User: The target is a SUKH-4 immunity protein from a Streptomyces toxin-antitoxin system: MGLPAFTGAEMSLVAVAEQGLTELTAEEVWGDGGSSPYYLLGTWLDGRIVLHGDSGAVHRLPAEGEEDDSDPQVAASLGQFVTMLQNYISGRCLLPMASSRTEREDVRDEIEDSLTAIDEGGGASRAWTYALHDND

The starting design is a 90-residue minibinder: SSEELVKELFEEIKERLKEKGFEISEETLEKIKKLLEVIISASNFENLTDHLNLFAKEAQDLYNSIAEEQGDSKRARKILWIIAKVLFSR

The two are predicted to dock like this:
């Protein structure tokens, strides 16, 4: 399964079919001497999106100057991340059709429910929450 | 061909709606098909954001029609979400 090329919602993903993945060390990611490889998938909200080579989980790393995130996982697997992204993108189409703040909140809740149904922890992450509650 | 793509996506949408238990009038099904024709014929847009904006613009009348037919705007959103997923997961 390859990552789609995507630019939107302050996210930019690397098109896997056009280029290989950039490997990062645990030191580059966390500043420690860990041995697990990470792979750069792109950027989101000025932070990096990485794939943890051992677990397969997808993390969004805070941007420079952003408060640290003790739970940076946005999806438990790359496949789940792609599915969550598809649900988010298609669900976001419905926001302009909402006629009230209550209806917009309902749409956001429905999208959030779809994400947490895929990965409960990741769907409630800081990154997905910011993406869902970005301005109208 | 774009005509064959519209037919494939339309049949997939009908199947998914049936699986979810939605009953959709023939009038509404025709509006769905016309929406697919508009979106697919405009597939020369360079990025996903432009396609999403076109979908939201062109689907407004369909949304209103479905909401009236179903008696429930939440059901109308679920139906449109299925349509969007079929269009944008390819």
């Amino acid at each position: 399964m390859g990552l789609p090329a995507f630019t939107g919602a302050e996210m930019s993903l690397v098109a896997v079919a056009e280029q290989g993945l950039t490997e990062l060390t645990a030191e580059e990611v966390w500043g420690d001497g860990g041995s697990s490889p990470y792979y750069l998938l792109g950027t989101w909200l000025d932070g990096r999106i990485v794939l943890h080579g051992d677990s397969g989980a997808v993390h969004r790393l805070p941007a420079e100057g952003e408060e640290d995130d003790s739970d940076p996982q946005v999806a438990a697997s790359l496949g789940q991340f792609v599915t969550m992204l598809q649900n988010y993108i298609s669900g976001r189409c419905l926001l302009p059709m909402a006629s009230s703040r209550t209806e917009r909140e309902d749409v956001r809740d429905e999208i959030e429910d779809s994400l947490t149904a895929i990965d409960e922890g990741g769907g409630a992450s800081r990154a997905w929450t910011y993406a869902l509650h970005d301005n109208d | 061909s774009s005509e064959e793509l519209v037919k494939e996506l339309f049949e997939e949408i009908k199947e998914r709606l049936k699986e979810k238990g939605f009953e959709i009038s023939e009038e509404t099904l025709e509006k769905i098909k016309k929406l697919l024709e508009v979106i697919i014929s405009a597939s020369n847009f360079e990025n996903l954001t432009d396609h999403l904006n076109l979908f939201a613009k062109e689907a407004q009348d369909l949304y209103n029609s479905i909401a009236e037919e179903q008696g429930d705007s939440k059901r109308a959103r679920k139906i449109l979400w299925i349509i969007a997923k079929v269009l944008f997961s390819r």

How does it sit?

Expert: Its third and fourth helices lie against the target. Binder L48, L52, F55, A56 and Q60 follow a hydrophobic strip formed by target I89, C93, P96 and M97, while binder Y63, R77 and W81 reach toward target residues from E103 to S114. All structures here are computed, and each change in binding reflects a model's assessment of the interface, not a measurement.

User: Binder W81 hydrogen-bonds to target S90 and packs against G91, L94, E110, I111 and S114. Would you expect W81H to loosen the hold?

Expert: Yes, the predicted hold loosens. Histidine hydrogen-bonds to the target backbone at N87 and G91 but touches only that side of the site. Its smaller, more polar ring probably covers too little surface.

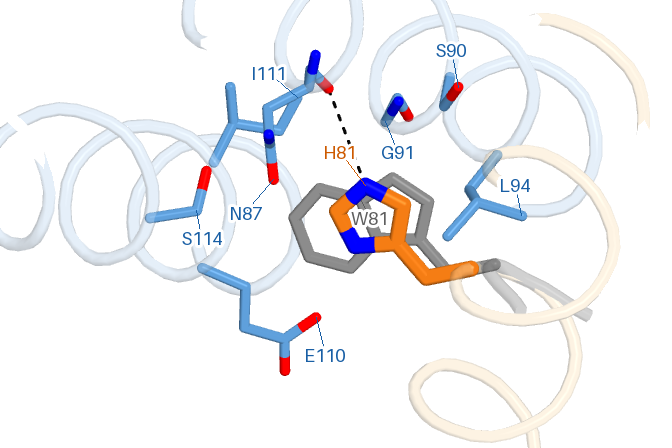
W81H near target S90, G91, L94 and I111, with the old side chain gray, the new one orange and target residues blue. Throughout, dashed lines are the polar contacts of just the one model drawn; the text counts only contacts that most of the models share.

User: Binder A59 only grazes target M97. Is A59I a gain or a loss?

Expert: A predicted loss. Isoleucine packs on M97, but binder L48 and L52 leave target I89, and F55 leaves C93. The added bulk may nudge the helix off its seat.

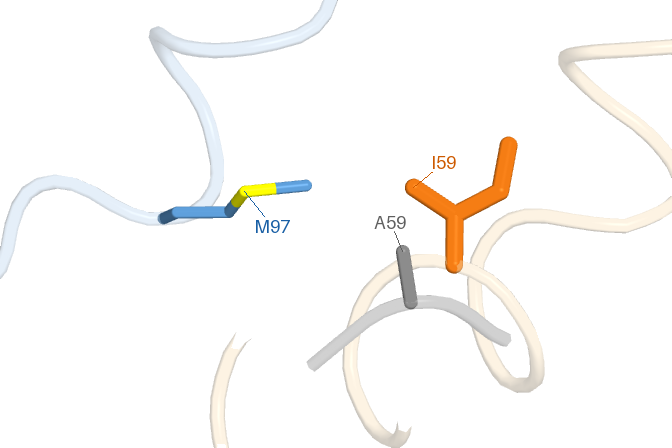
A59I beside target M97.

User: Binder K74 brushes target E110. Is binding lost with K74R?

Expert: No, it's preserved in the model. Arginine only skims target D106 and E110, so exchanging positive charges here seems to matter little. The parent sequence stays.

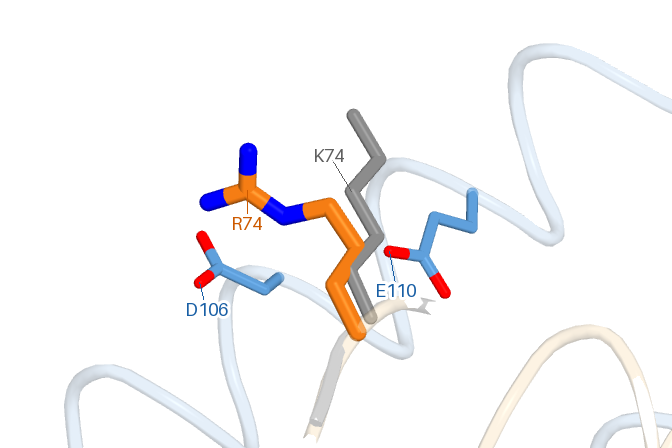
K74R near target D106 and E110.

User: Binder R77 forms salt bridges with target E103 and E110 and rests on V107. Your verdict on R77Q: tighter, looser or the same?

Expert: Looser, by prediction, with no reliable placement of the binder. Glutamine is shorter and neutral, so it presumably cannot span those acidic side chains.

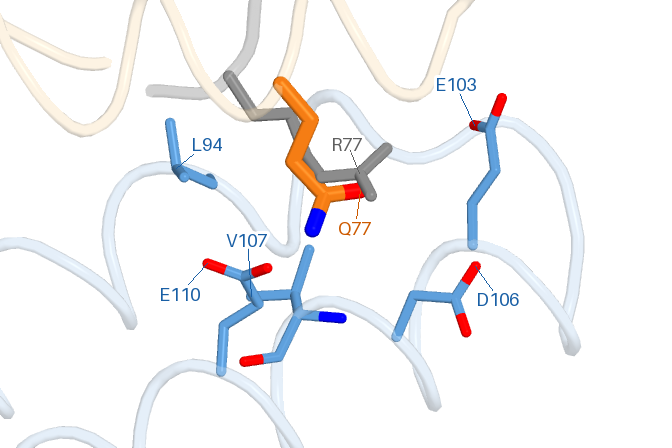
R77Q among target E103, V107 and E110.

User: Back to binder W81, which lies across target S90, G91, L94 and I111. How would W81L fare against the parent sequence?

Expert: Likely far worse, and the modelled arrangement is uncertain. Hydrophobicity alone seems insufficient: a broad, flat ring may suit the surface over target G91 better than a branched chain.

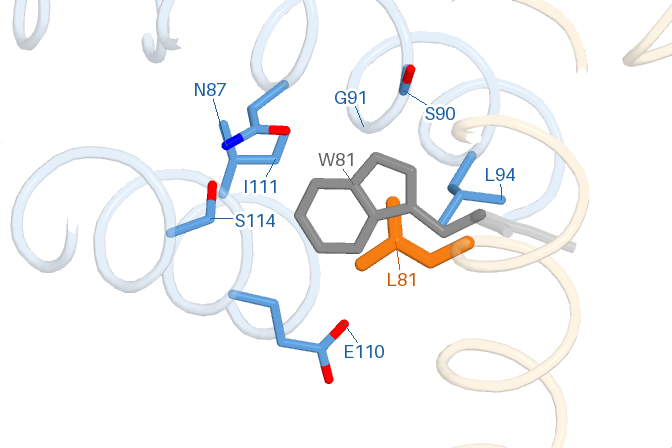
W81L near target S90, G91, L94 and I111.

User: Binder A56 sits against target P96. Should A56L weaken the grip?

Expert: Yes, it is predicted to. Leucine contacts target C93 instead, while binder Y63 loses its hydrogen bond to E103 and R77 its salt bridge to E110. A larger side chain probably shifts the whole helix pair.

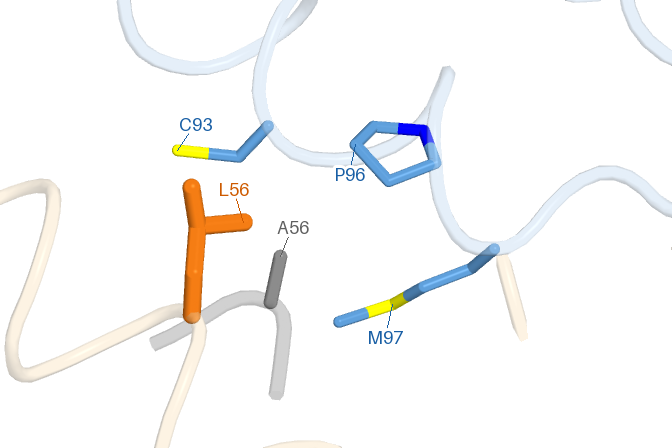
A56L beside target C93, P96 and M97.

User: Binder L80 packs on target M97, next to W81 on the S90 patch. Does L80E/W81F help or hurt?

Expert: It hurts badly in the prediction, which finds no dependable pose. A charge against the hydrophobic strip could be costly, and the ring shrinks too, but this step cannot separate the two.

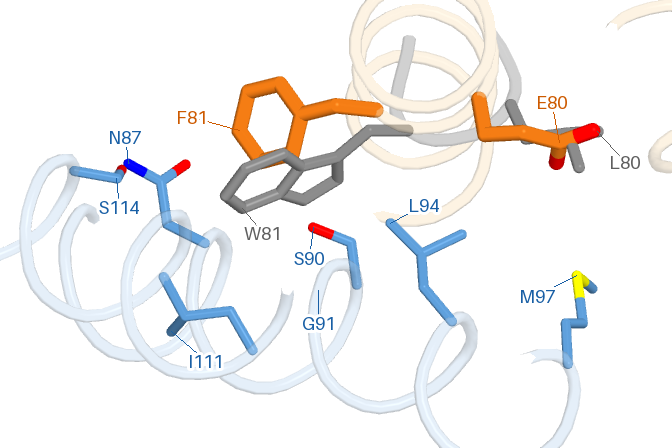
L80E/W81F laid onto the earlier design's pose, near target S90, L94 and M97.

User: Binder L48 touches target I89. Does binding decline with L48I?

Expert: No, computed binding is about level. Isoleucine leans on target F6 instead, apparently trading one hydrophobic contact for another. The starting design remains the parent sequence.

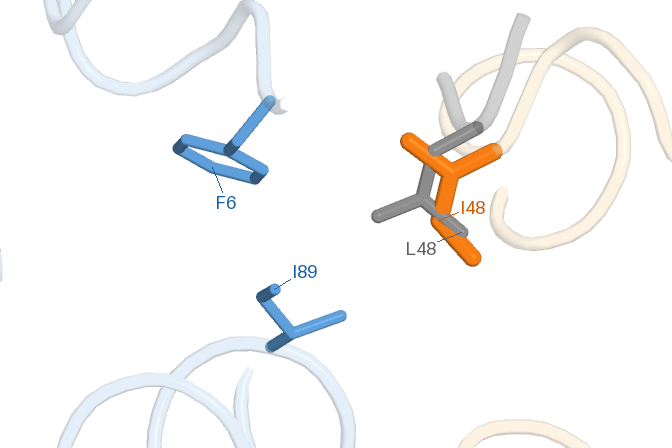
L48I near target F6 and I89.

User: Binder A84 rests on target S90. Tighter, looser or the same with A84V?

Expert: Looser, the model suggests. Valine also reaches target C93, but binder W81 loses its hydrogen bond to S90. The helices may approach too closely here for a branched side chain.

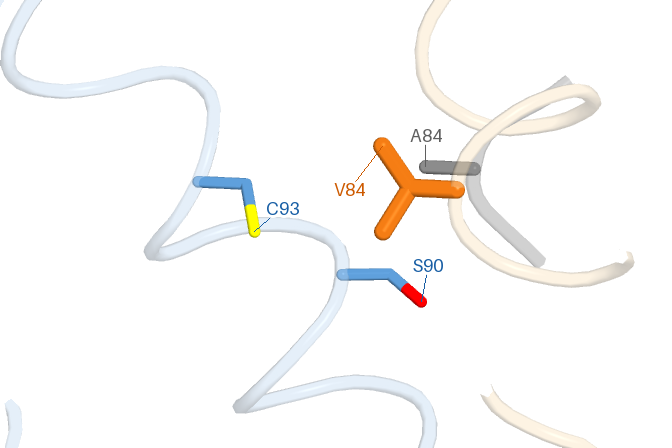
A84V against target S90 and C93.

User: Binder T49 hardly meets target T7, and L52 packs on I89 and C93. How would a binder carrying T49E/L52I compare?

Expert: Likely better, and it becomes the parent sequence. E49 forms a salt bridge with target R92, while I52 packs on R92 and C93. Pairing a charge beside the hydrophobic strip plausibly helps, though the two substitutions share the result.

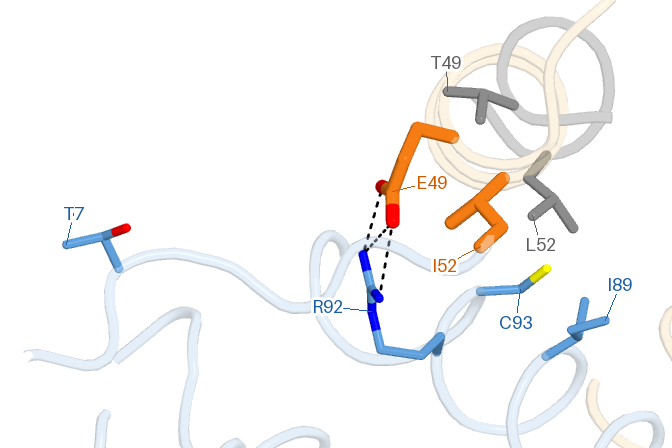
T49E/L52I near target T7, I89, R92 and C93.

User: Binder E49 now pairs with target R92. Would you expect E49L to loosen things?

Expert: Yes, the modelled hold weakens. Leucine gives up the salt bridge and only brushes target A9. With I52 unchanged, this suggests the glutamate itself contributes.

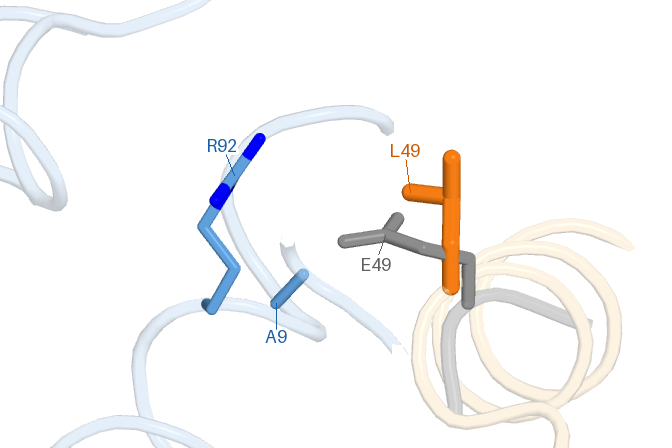
E49L near target A9 and R92.

User: Binder K85 hydrogen-bonds to target N87 and, through its backbone, to S90. Is K85L a gain or a loss?

Expert: A predicted gain, so it is carried forward. Leucine keeps the backbone bond and packs on target Q86 and N87, while binder W81 now hydrogen-bonds to N87. Compact packing may serve better here than a flexible lysine, even against polar neighbours.

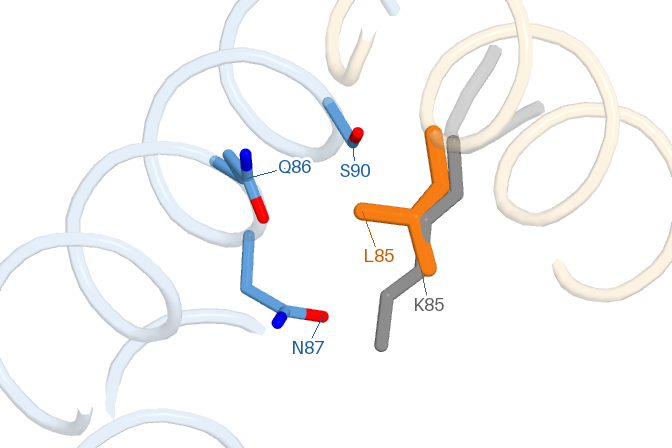
K85L beside target Q86, N87 and S90.

User: In this parent sequence, binder L48 touches target F6, G8 and I89, with a backbone hydrogen bond to T7, and L80 touches L94 and M97. Is binding lost with L48A/L80I?

Expert: No, it improves in the prediction, and both substitutions are kept. A48 retains target F6, I89 and the T7 bond, while I80 retains L94. Binder I52 gains target I89, and F88 moves from C93 to F6 and Q86. Trimming may let the surfaces settle together, but neither substitution can be credited alone.

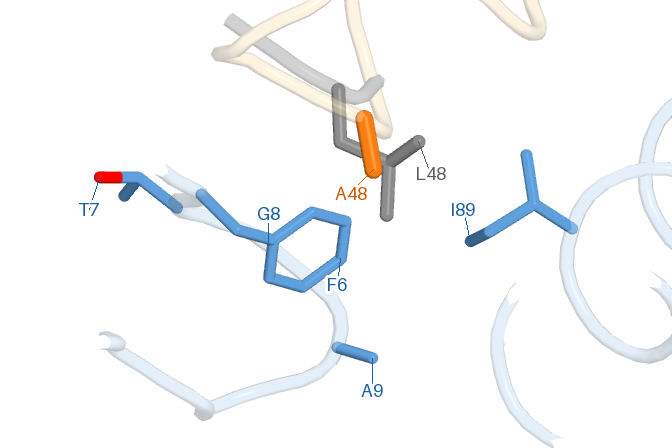
L48A near target F6, T7, G8 and I89.

User: Binder Y63 packs on target M97 and hydrogen-bonds to E103, and I80 packs on L94. What is the verdict on Y63P/I80D?

Expert: Much looser as modelled, with no trustworthy pose. Proline removes the tyrosine's ring and hydroxyl and can disrupt a helix, while aspartate puts a charge against target L94. Either could be responsible.

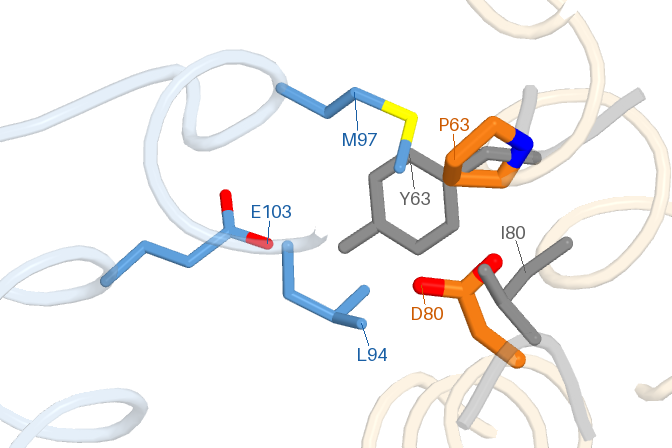
Y63P/I80D laid onto the earlier design's pose, near target L94, M97 and E103.

User: Binder A59 now packs on target M97, and L85 on Q86 and N87. Where would A59P/L85Y stand relative to the parent sequence?

Expert: Likely below it. P59 still touches M97 and Y85 adds a hydrogen bond to Q86, but binder E46 loses its backbone bond to target T7, and R77 leaves V107. Proline may distort the third helix, though the tyrosine could also be at fault.

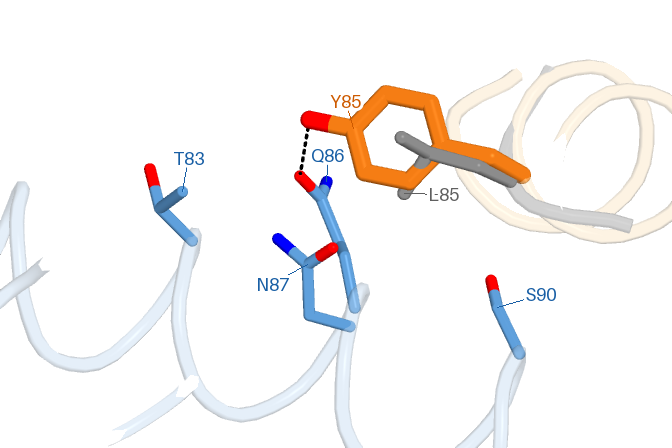
L85Y beside target Q86, N87 and S90.

User: Binder Q60 lies on target M97, and W81 hydrogen-bonds to N87 while reaching from S90 to S114. Would Q60K/W81F loosen the hold?

Expert: No, the predicted hold is about unchanged, so the parent sequence stays. K60 still packs on M97. F81 covers target N87, S90, G91 and L94, without the hydrogen bond or the reach to E110, I111 and S114. A hydrophobic aromatic ring may suffice in this background, unless the lysine offsets a loss.

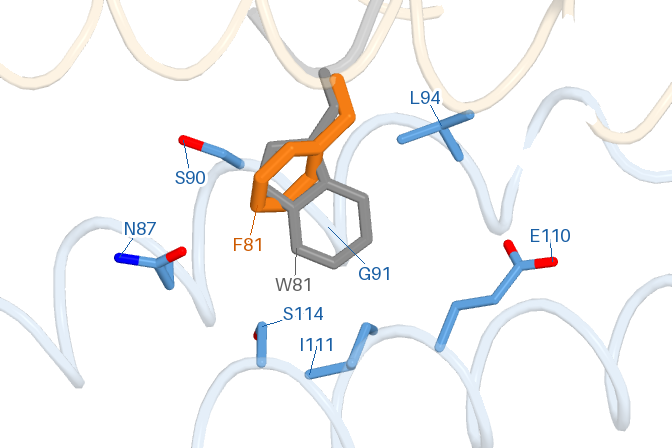
W81F near target N87, S90, G91, L94 and I111.

User: Which design comes out best overall?

Expert: The one carrying L48A/T49E/L52I/L80I/K85L, predicted to bind far better than the start, with a confidently modelled interface: SSEELVKELFEEIKERLKEKGFEISEETLEKIKKLLEVIISASNFENAEDHINLFAKEAQDLYNSIAEEQGDSKRARKIIWIIALVLFSR

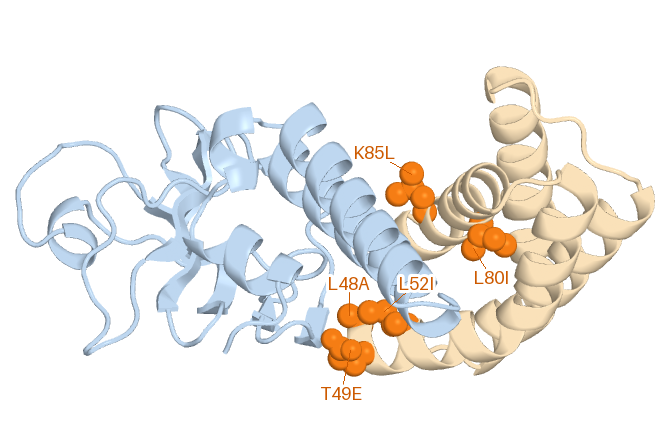
The final complex, with the target pale blue, the binder pale orange and side chains that differ from the start as orange spheres.

User: So what does this target want from a binder?

Expert: The predictions favor hydrophobic cover for target I89, C93, L94 and M97, supplied by binder I52, F55, Y63, I80 and F88, with complementary charges on either side: binder E49 for target R92, and R77 for E103 and E110. Binder position 81 does best with a large hydrophobic aromatic ring over target S90 and G91, and position 85 with leucine against Q86 and N87. Alanine is favored at binder 56, 59 and 84, where room seems scarce, and fits at 48, whose backbone bonds to target T7.

The predictions discourage extra bulk at 56, 59 and 84, histidine or leucine at 81, and removing either charge at 49 or 77. Acidic residues at 80 and prolines in the third helix also look unfavorable, though each appears only alongside another substitution.